# An antibody Fv against the KH-like domain of Der

The target is the KH-like domain of Der, a GTPase from Solidesulfovibrio magneticus.

Target sequence: IRIGTGELNRAMRASLDKHQPPLVNGRRAKFYYLTQAADAPPTFVFFVSDTERVRDSYIKYLENSLRKLFGIATAPVKVVCRASH

Starting Fv: VH: EVQLVESGGGLVQPGGSLRLSCVASGLTFSNSYLSWVRQAPGKGLEWVSAIDGDDDDTYYSDSVKGRFTISRDSSMNTLYLQMDSLRVEDTAVYFCARPLGVGIGGWYTGTLGLGYWGQGTLVTVSS VL: QSVVTQPPSVSAAPGQKVTISCSGGSFNIGLFTVSWYQQLPGTAPKLLIYDNDQRPSGIPDRFSGSKSGTSATLDITGLQTGDEADYYCGTIGSSFTRWVFGGGTKLTVL

Structure prediction before any mutation:
Amino acid sequence: IRIGTGELNRAMRASLDKHQPPLVNGRRAKFYYLTQAADAPPTFVFFVSDTERVRDSYIKYLENSLRKLFGIATAPVKVVCRASH
Amino acid sequence: EVQLVESGGGLVQPGGSLRLSCVASGLTFSNSYLSWVRQAPGKGLEWVSAIDGDDDDTYYSDSVKGRFTISRDSSMNTLYLQMDSLRVEDTAVYFCARPLGVGIGGWYTGTLGLGYWGQGTLVTVSS
Amino acid sequence: QSVVTQPPSVSAAPGQKVTISCSGGSFNIGLFTVSWYQQLPGTAPKLLIYDNDQRPSGIPDRFSGSKSGTSATLDITGLQTGDEADYYCGTIGSSFTRWVFGGGTKLTVL
């Protein structure tokens, strides 16, 4: 499956609005952008302010949100976070 | 009704200072990317600076970094731009702008484009 | 890398179609979404298109956007004399924290 970048970013915005990133050391990670880097398996790259503030449980939440929104029930999905610098 | 109103522009000599203000009504600056964008006479749009309405992290174009300071007062729904060491090339109309939507978690609202703009305030830097 | 290029001017007759291009690189337009702005003479910019191809409420469907690779386009159909304006594309620069605007395109309706 290949999902357009506009749809991905609208989905990310909705997911963040529903459940914001947790505080880690007094600040929240900022999620700047989402893109799809590969099709098989679908590989999603989140560009963030600081990877150290991104908890594994939050990444799982985002993955599950993407699965629900785009109908990716059981297929493997890869999620990667990269810092903006 | 949504309005952004800039003020504080005027005539100043090179090396001088001005402070611009932008007051919002009908929309919030909280949880939003708040920007200054300028336009020199007869020229295009140039992004100047932004502040994250959640945590007050600030960002600057290379042309103004070290000379301009963006800030806000969340209790007054007001955005500021302190401009120091002004140069002739800073002459422009200065707009404040905000993304179409608001959100938590930073810059993702920047992908919505700058949906709200003030009328602009003119800054003229001239001997 | 931070530069996004538009033609300086385009023109067409009323009722015609015009296409305005916005060219960049893999680290701005190739990676990020594009927005388009109309600036009528003496006024503030107005958002026409966001997320490459989405219209805010109140923008008629004769304005449409698209993106392919490192290039984006704004199409305006059914040109009206009131469409005579400057048009800008905008995107996020390589640092993810800075906006970048194209140089602008003056549309003349002849």

Numbering is sequential along each chain. Binder residues carry the prefix VH or VL, and all others belong to the target. The site combines a helical face (Thr5, Asn9, Arg10, Arg13, Leu16, Asp17), a basic loop (Arg27, Arg28, Lys30, Phe31) and strands bearing Tyr32, Tyr33, Thr35 and Phe47. All structures and binding effects described here come from prediction, with none measured in a laboratory.

## VH L112F + VL T33Q

VH Leu112 packs on Arg13, while VL Thr33 rests against Thr5 and Tyr33 and makes a backbone hydrogen bond to the latter. Bearing these mutations, the binder is predicted to bind less strongly. No reliable pose emerges, perhaps because one or both larger side chains crowd the helix. The starting design stays.

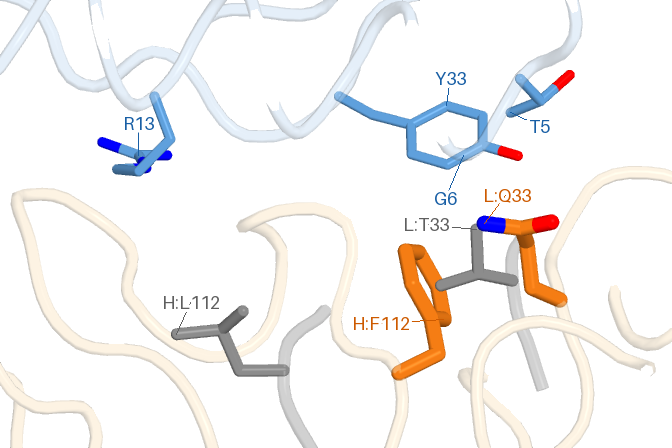
VL T33Q and VH L112F beside target Thr5, Gly6, Arg13 and Tyr33, with old side chains gray, new ones orange and target residues blue. These views use one predicted model apiece and draw its polar contacts as dashes; the text follows the consensus of the predictions, so the two can differ.

## VH I104R + VL F32Y

VH Ile104 lies against Gln20, and VL Phe32 against Tyr33. For this variant, predicted affinity rises, making it the best design so far.

VH Arg104 forms a backbone hydrogen bond with Asp17, and VL Tyr32 keeps the aromatic contact. VH Gly106 now pairs with the Phe31 backbone, and VH Trp107 shifts from Tyr32 to Arg13 and Leu16, although VH Asp57 and VH Tyr59 lose links to the basic loop. A better-seated CDR-H3 may explain the gain, but neither mutation is tested alone.

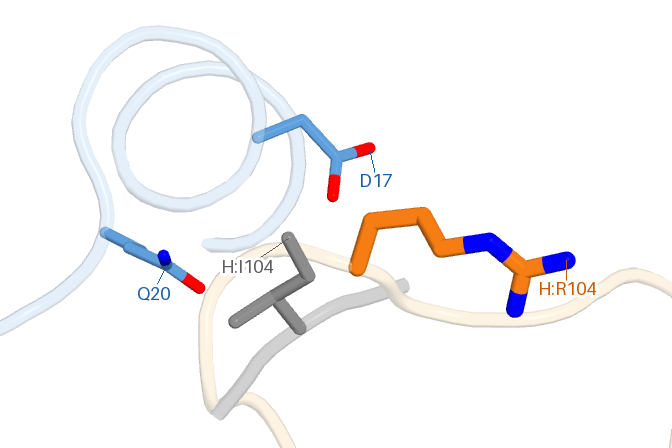
VH I104R with target Asp17 and Gln20.

## VL Y32F + VL D53N

VL Tyr32 packs on Tyr33, and VL Asp53 only grazes Arg10. As far as predicted binding goes, the pair is strongly detrimental, yields no dependable pose and is dropped. Phenylalanine served at VL 32 in the starting design, so the loss of negative charge near Arg10 is a plausible cause.

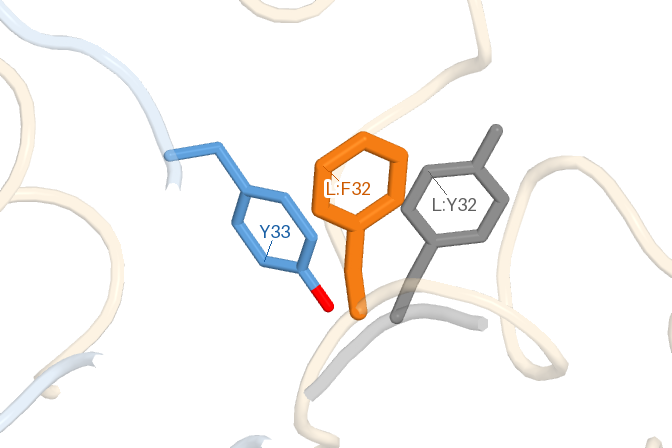
VL Y32F with target Tyr33.

## VH G105E + VL D53N

VH Gly105 brushes Leu16, Asp17, Gln20 and Pro21, while VL Asp53 sits at the fringe of Arg10. From what the model says, these mutations likely diminish binding greatly, and neither is kept. The complex has no settled pose. Glutamate could be repelled by Asp17, but the recurrence of VL D53N makes it a suspect too.

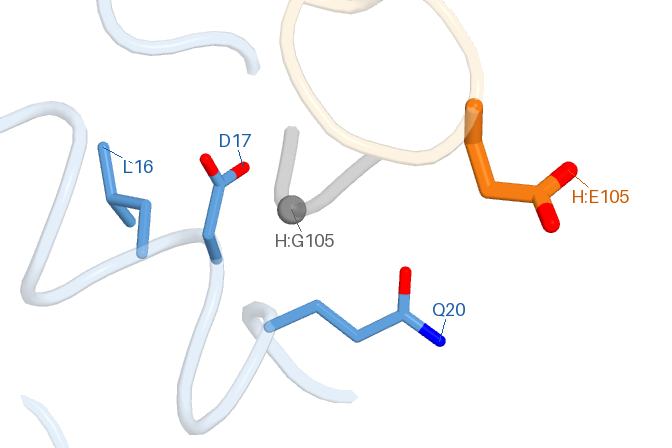
VH G105E, laid onto the earlier design's pose, with target Leu16, Asp17 and Gln20.

## VH G103H + VL T33V

VH Gly103 makes only glancing contact with Asp17, and VL Thr33 at this stage packs on Thr5. With these substitutions, the binder is expected to bind more strongly and becomes the best design so far.

VH His103 remains peripheral, whereas VL Val33 packs on Thr5 and Tyr33 and restores the backbone hydrogen bond. VH Asp57 and VH Tyr59 regain their loop contacts and VH Thr111 bonds to Arg13, while VL Tyr32 leaves Tyr33. Exchanging a hydroxyl for a methyl may suit the surface beside the Tyr33 ring, though histidine could also contribute.

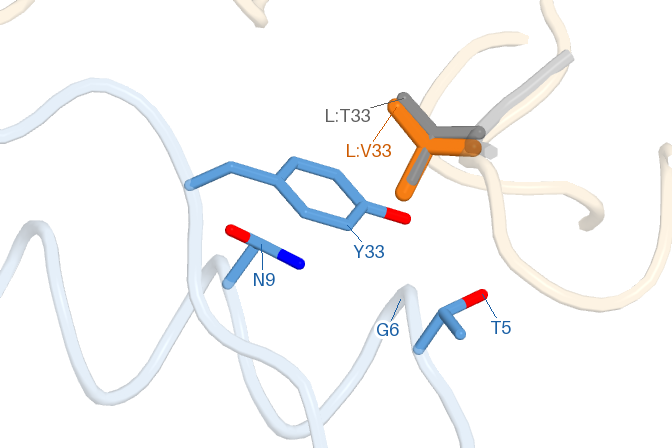
VL T33V with target Thr5, Gly6, Asn9 and Tyr33.

## VH W107Y + VH L112F

VH Trp107 now lightly touches Leu16, Lys30 and Phe31, and VH Leu112 leans on Arg13. Computed affinity for this variant falls steeply relative to the best design so far, which is retained. No credible pose remains. The smaller ring at VH 107 or the added bulk at VH 112 may unsettle CDR-H3.

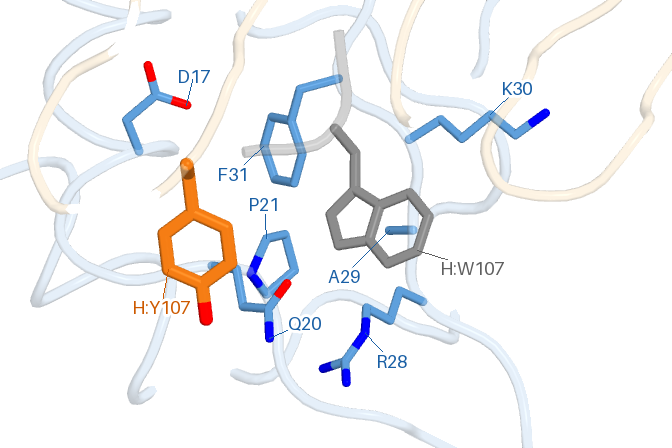
VH W107Y, laid onto the earlier design's pose, with target Asp17, Gln20, Pro21 and Arg28 to Phe31.

## VH D57Q + VH G105T

VH Asp57 forms salt bridges with Arg27 and Lys30, and VH Gly105 skims the stretch from Leu16 to Pro21. For modelled binding, the combination is detrimental and is set aside.

VH Gln57 finds no stable partner, while VH Thr105 packs on Gln20 and Arg28. The VH Asp55 bridge to Arg27 and the VH Arg104 bond to Asp17 disappear. New bridges from VH Asp54 to Lys30 and VL Asp53 to Arg10 apparently fail to compensate.

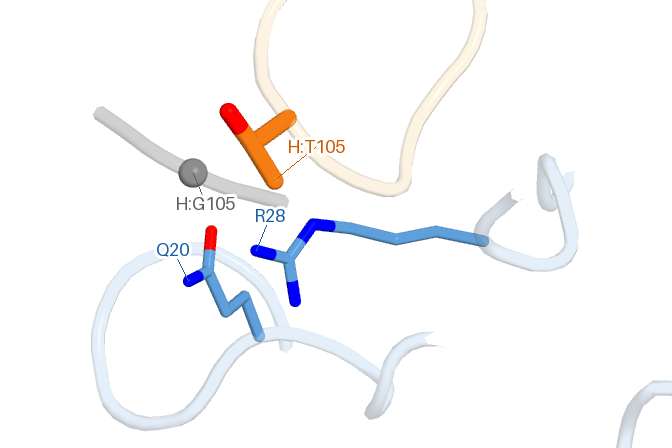
VH G105T with target Gln20 and Arg28.

## VH D52K + VL F96Y

VH Asp52 pairs with Lys30, and VL Phe96 nestles among Tyr32, Tyr33 and Phe47. The model suggests that these mutations sharply diminish binding, so they are discarded. No convincing pose is found. Lysine facing Lys30 would turn attraction into repulsion, and a hydroxyl might also fit poorly among the aromatic rings.

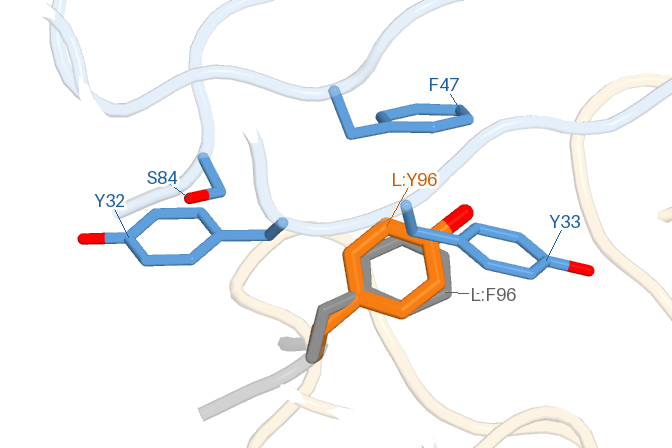
VL F96Y with target Tyr32, Tyr33, Phe47 and Ser84.

## VH L112W

VH Leu112 packs against Arg13. Bearing tryptophan here, the binder is predicted to bind far less strongly, and leucine stays.

VH Trp112 instead packs on Tyr32 and hydrogen-bonds to its backbone. VH Arg104 trades its packing and backbone bond with Asp17 for a salt bridge, and VH Tyr59 releases Lys30. The indole probably cannot fit where leucine sits and forces a rearrangement, consistent with the poor predictions for the VH L112F combinations.

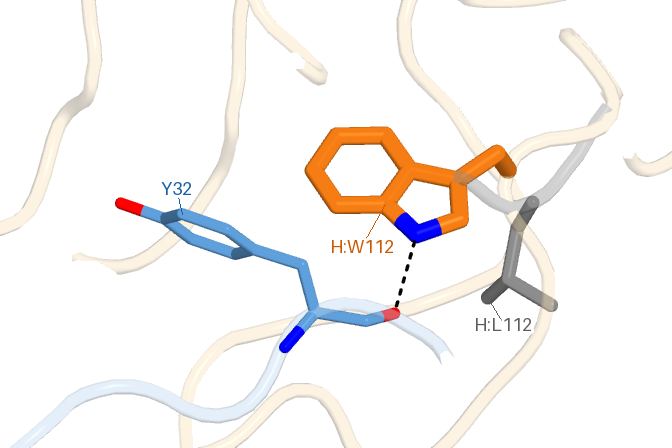
VH L112W with target Tyr32, the old binder laid onto the new pose.

## VH W107Q + VL D51M

VH Trp107 grazes Leu16, Lys30 and Phe31, while VL Asp51 packs on Arg10 and forms salt bridges with Arg10 and Arg13. Predicted affinity for this variant drops far below that of the best design so far, which stands.

The Fv adopts a different pose, with VL Met51 against Ile1 and VH Gln107 lacking a lasting contact. Losing the charge pairing, the broad indole surface or both probably frees it from its original position.

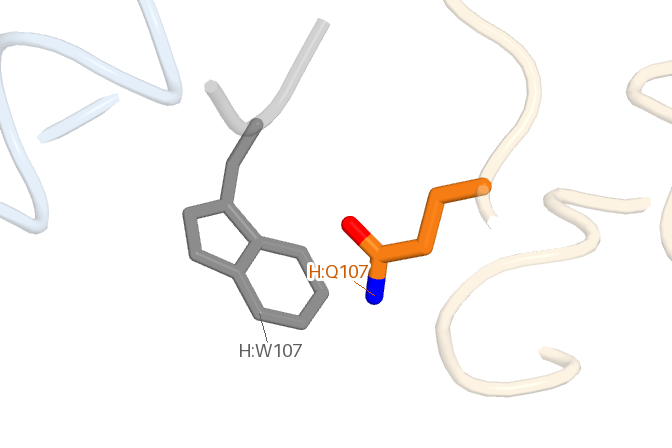
VH W107Q, the old binder laid onto the new pose, with no target residue near enough to draw.

## VL G30V + VL T97M

VL Gly30 just reaches Thr5, and VL Thr97 packs on Tyr32. As far as computed binding goes, the pair is detrimental and is not carried forward. VL Val30 holds no steady contact, and VL Met97 still meets Tyr32. The contacts do not explain the decline.

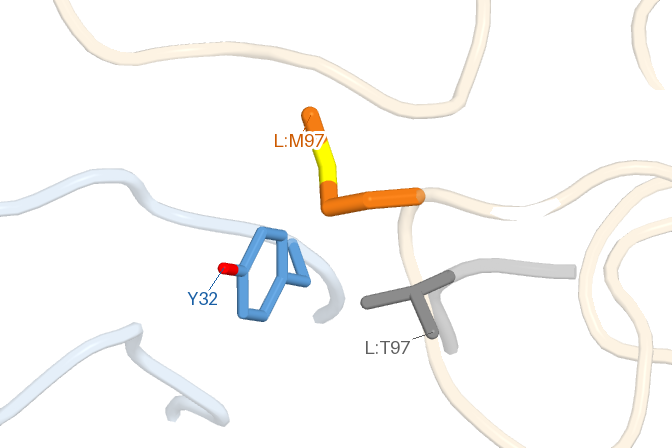
VL T97M with target Tyr32.

## VL L31F

VL Leu31 contributes a backbone hydrogen bond to Tyr33. According to the model, this mutation likely enhances binding, giving a new best design so far.

VL Phe31 preserves the bond and adds packing on Tyr33, Thr35 and Phe47, while VL Ile92 also meets Tyr33. The ring appears to cover a largely nonpolar patch of the strands that leucine leaves unused.

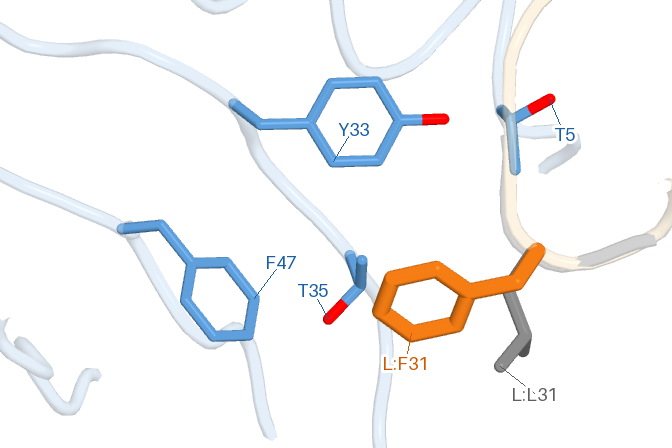
VL L31F with target Thr5, Tyr33, Thr35 and Phe47.

## VH D55Y + VH H103G + VL V33L

VH Asp55 bridges to Arg27 and Lys30, VH His103 grazes Asp17, and VL Val33 packs on Thr5 and Tyr33. Carrying all three mutations, the binder is predicted to bind more strongly and becomes the best design so far.

VH Tyr55 packs on Arg27 and bonds to the Arg28 backbone, and VH Asp54 engages Lys30 as VH Asp57 and VH Tyr59 let go. VH Gly103 stays marginal. VL Leu33 retains the backbone bond to Tyr33 and extends its packing to Asn9, possibly filling the space between helix and strand more fully.

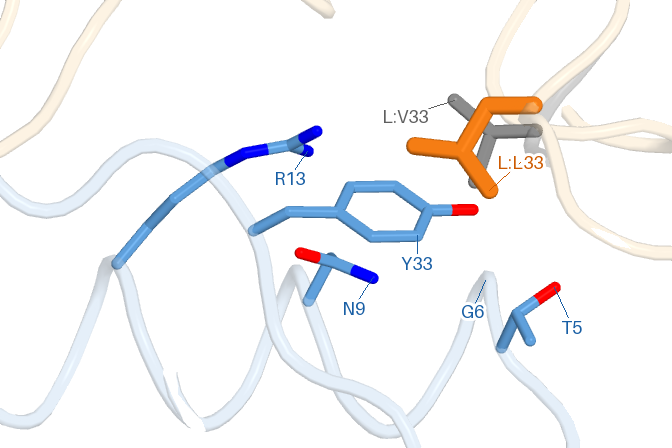
VL V33L with target Thr5, Gly6, Asn9, Arg13 and Tyr33.

## VH Y108L + VH L112F + VL L33Y

VH Tyr108 lies on Lys30 and Tyr32 and pairs with the Phe31 backbone. VH Leu112 contacts Arg13, and VL Leu33 contacts Thr5, Asn9 and Tyr33. For this variant, expected affinity falls sharply, and the mutations are dropped. With no trustworthy pose, crowding by the new rings and loss of the VH Tyr108 packing are both possible causes.

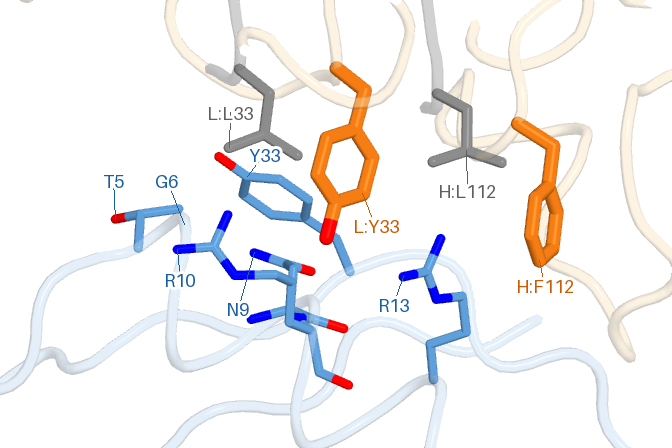
VL L33Y and VH L112F with target Thr5, Gly6, Asn9, Arg10, Arg13 and Tyr33.

## VH Y55D

VH Tyr55 rests on Arg27 and hydrogen-bonds to the Arg28 backbone. For predicted binding, the reversion is roughly neutral, and tyrosine is retained.

VH Asp55 forms a salt bridge with Lys30, which seems to be worth about as much as the tyrosine contacts. The earlier triple mutation therefore probably owes its gain to VL V33L, VH H103G or both.

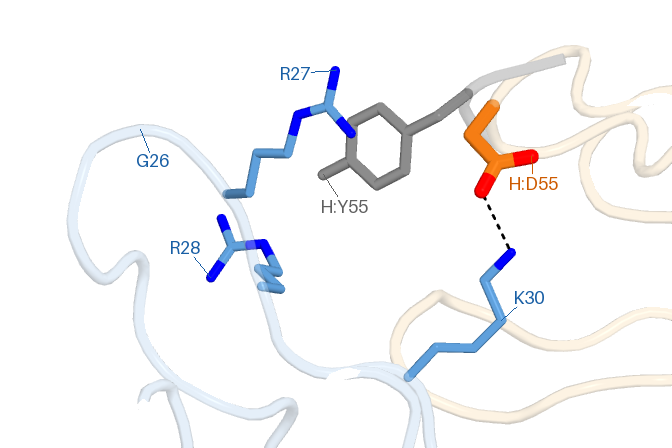
VH Y55D with target Gly26, Arg27, Arg28 and Lys30.

## VH Y55D + VL L33T

VH Tyr55 contacts Arg27 and Arg28, while VL Leu33 spans Thr5, Asn9 and Tyr33. From what the model says, the pair likely diminishes binding severely. It gives no reliable pose and is not adopted.

Since VH Y55D alone changes little, VL L33T is the probable cause. Threonine supports a pose in the starting design, but here it seems too short or too polar to replace leucine.

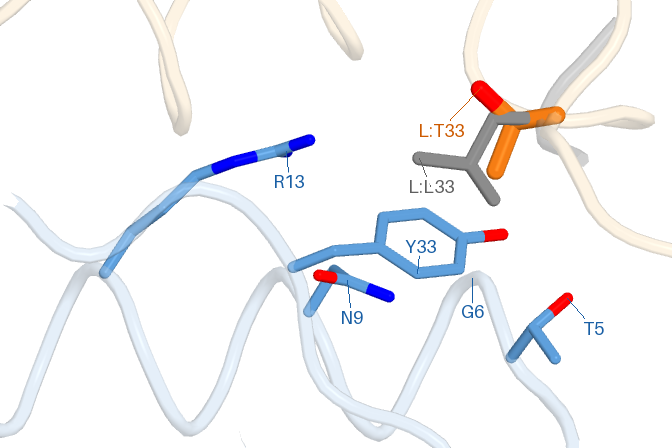
VL L33T, laid onto the earlier design's pose, with target Thr5, Gly6, Asn9, Arg13 and Tyr33.

## VL L33F + VL D51N

VL Leu33 packs on Thr5, Asn9 and Tyr33, and VL Asp51 pairs with Arg10 and Arg13. Bearing these substitutions, the binder is predicted to bind much less strongly, so neither is kept.

VL Phe33 keeps the leucine contacts and adds Gly6, but VL Asn51 scarcely reaches Arg13, and VL Gln54 leaves Arg10. The lost salt bridges are the likelier explanation, although strain from the ring cannot be excluded.

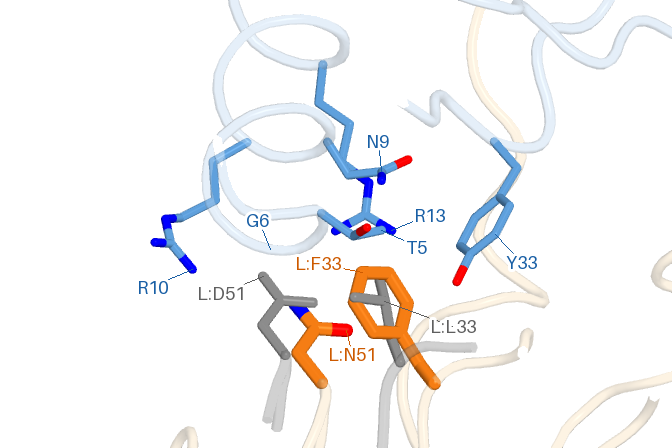
VL L33F and VL D51N with target Thr5, Gly6, Asn9, Arg10, Arg13 and Tyr33.

## The final design

The best design overall carries VH D55Y + VH I104R + VL L31F + VL F32Y + VL T33L. It is predicted to bind far better than the starting Fv, through a confidently modelled interface.

Final Fv: VH: EVQLVESGGGLVQPGGSLRLSCVASGLTFSNSYLSWVRQAPGKGLEWVSAIDGDYDDTYYSDSVKGRFTISRDSSMNTLYLQMDSLRVEDTAVYFCARPLGVGRGGWYTGTLGLGYWGQGTLVTVSS VL: QSVVTQPPSVSAAPGQKVTISCSGGSFNIGFYLVSWYQQLPGTAPKLLIYDNDQRPSGIPDRFSGSKSGTSATLDITGLQTGDEADYYCGTIGSSFTRWVFGGGTKLTVL

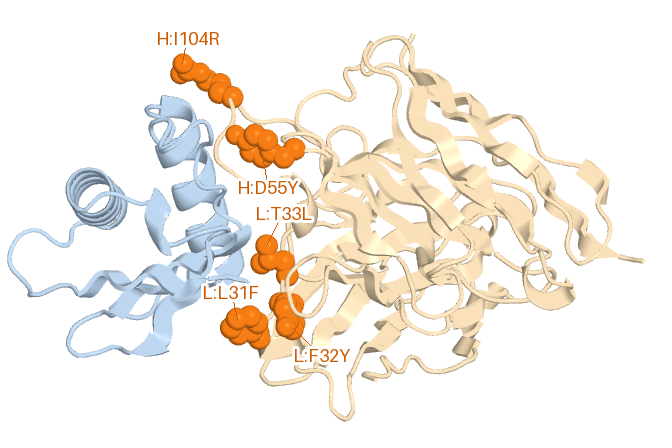
The final complex, with the target pale blue, the binder pale orange and side chains that differ from the start as orange spheres.

## What the target wants from a binder

On the strands, the predictions favor nonpolar packing alongside backbone hydrogen bonds to Tyr33. Phenylalanine at VL 31 covers Tyr33, Thr35 and Phe47, VL Phe96 joins the same aromatic cluster, and a medium aliphatic side chain, preferably leucine, suits VL 33.

At the basic residues they favor carboxylates: VL Asp51 for Arg10 and Arg13, with VL Asp53 nearby, and VH Asp52 and VH Asp54 for Lys30. VH 55 accepts either tyrosine or aspartate.

In CDR-H3, the favored arrangement places VH Arg104 at Asp17, VH Trp107 along the helix, VH Tyr108 on Lys30 and Tyr32, and VH Leu112 on Arg13. VH Gly106 and VH Tyr108 also pair with the Phe31 backbone.

The clearest things to avoid are tryptophan at VH 112 and a return to threonine at VL 33. Evidence from combined mutations also argues against phenylalanine at VH 112, replacing VH Gly105 or VH Trp107, and neutralizing or reversing the charge at VH 52, VL 51 or VL 53.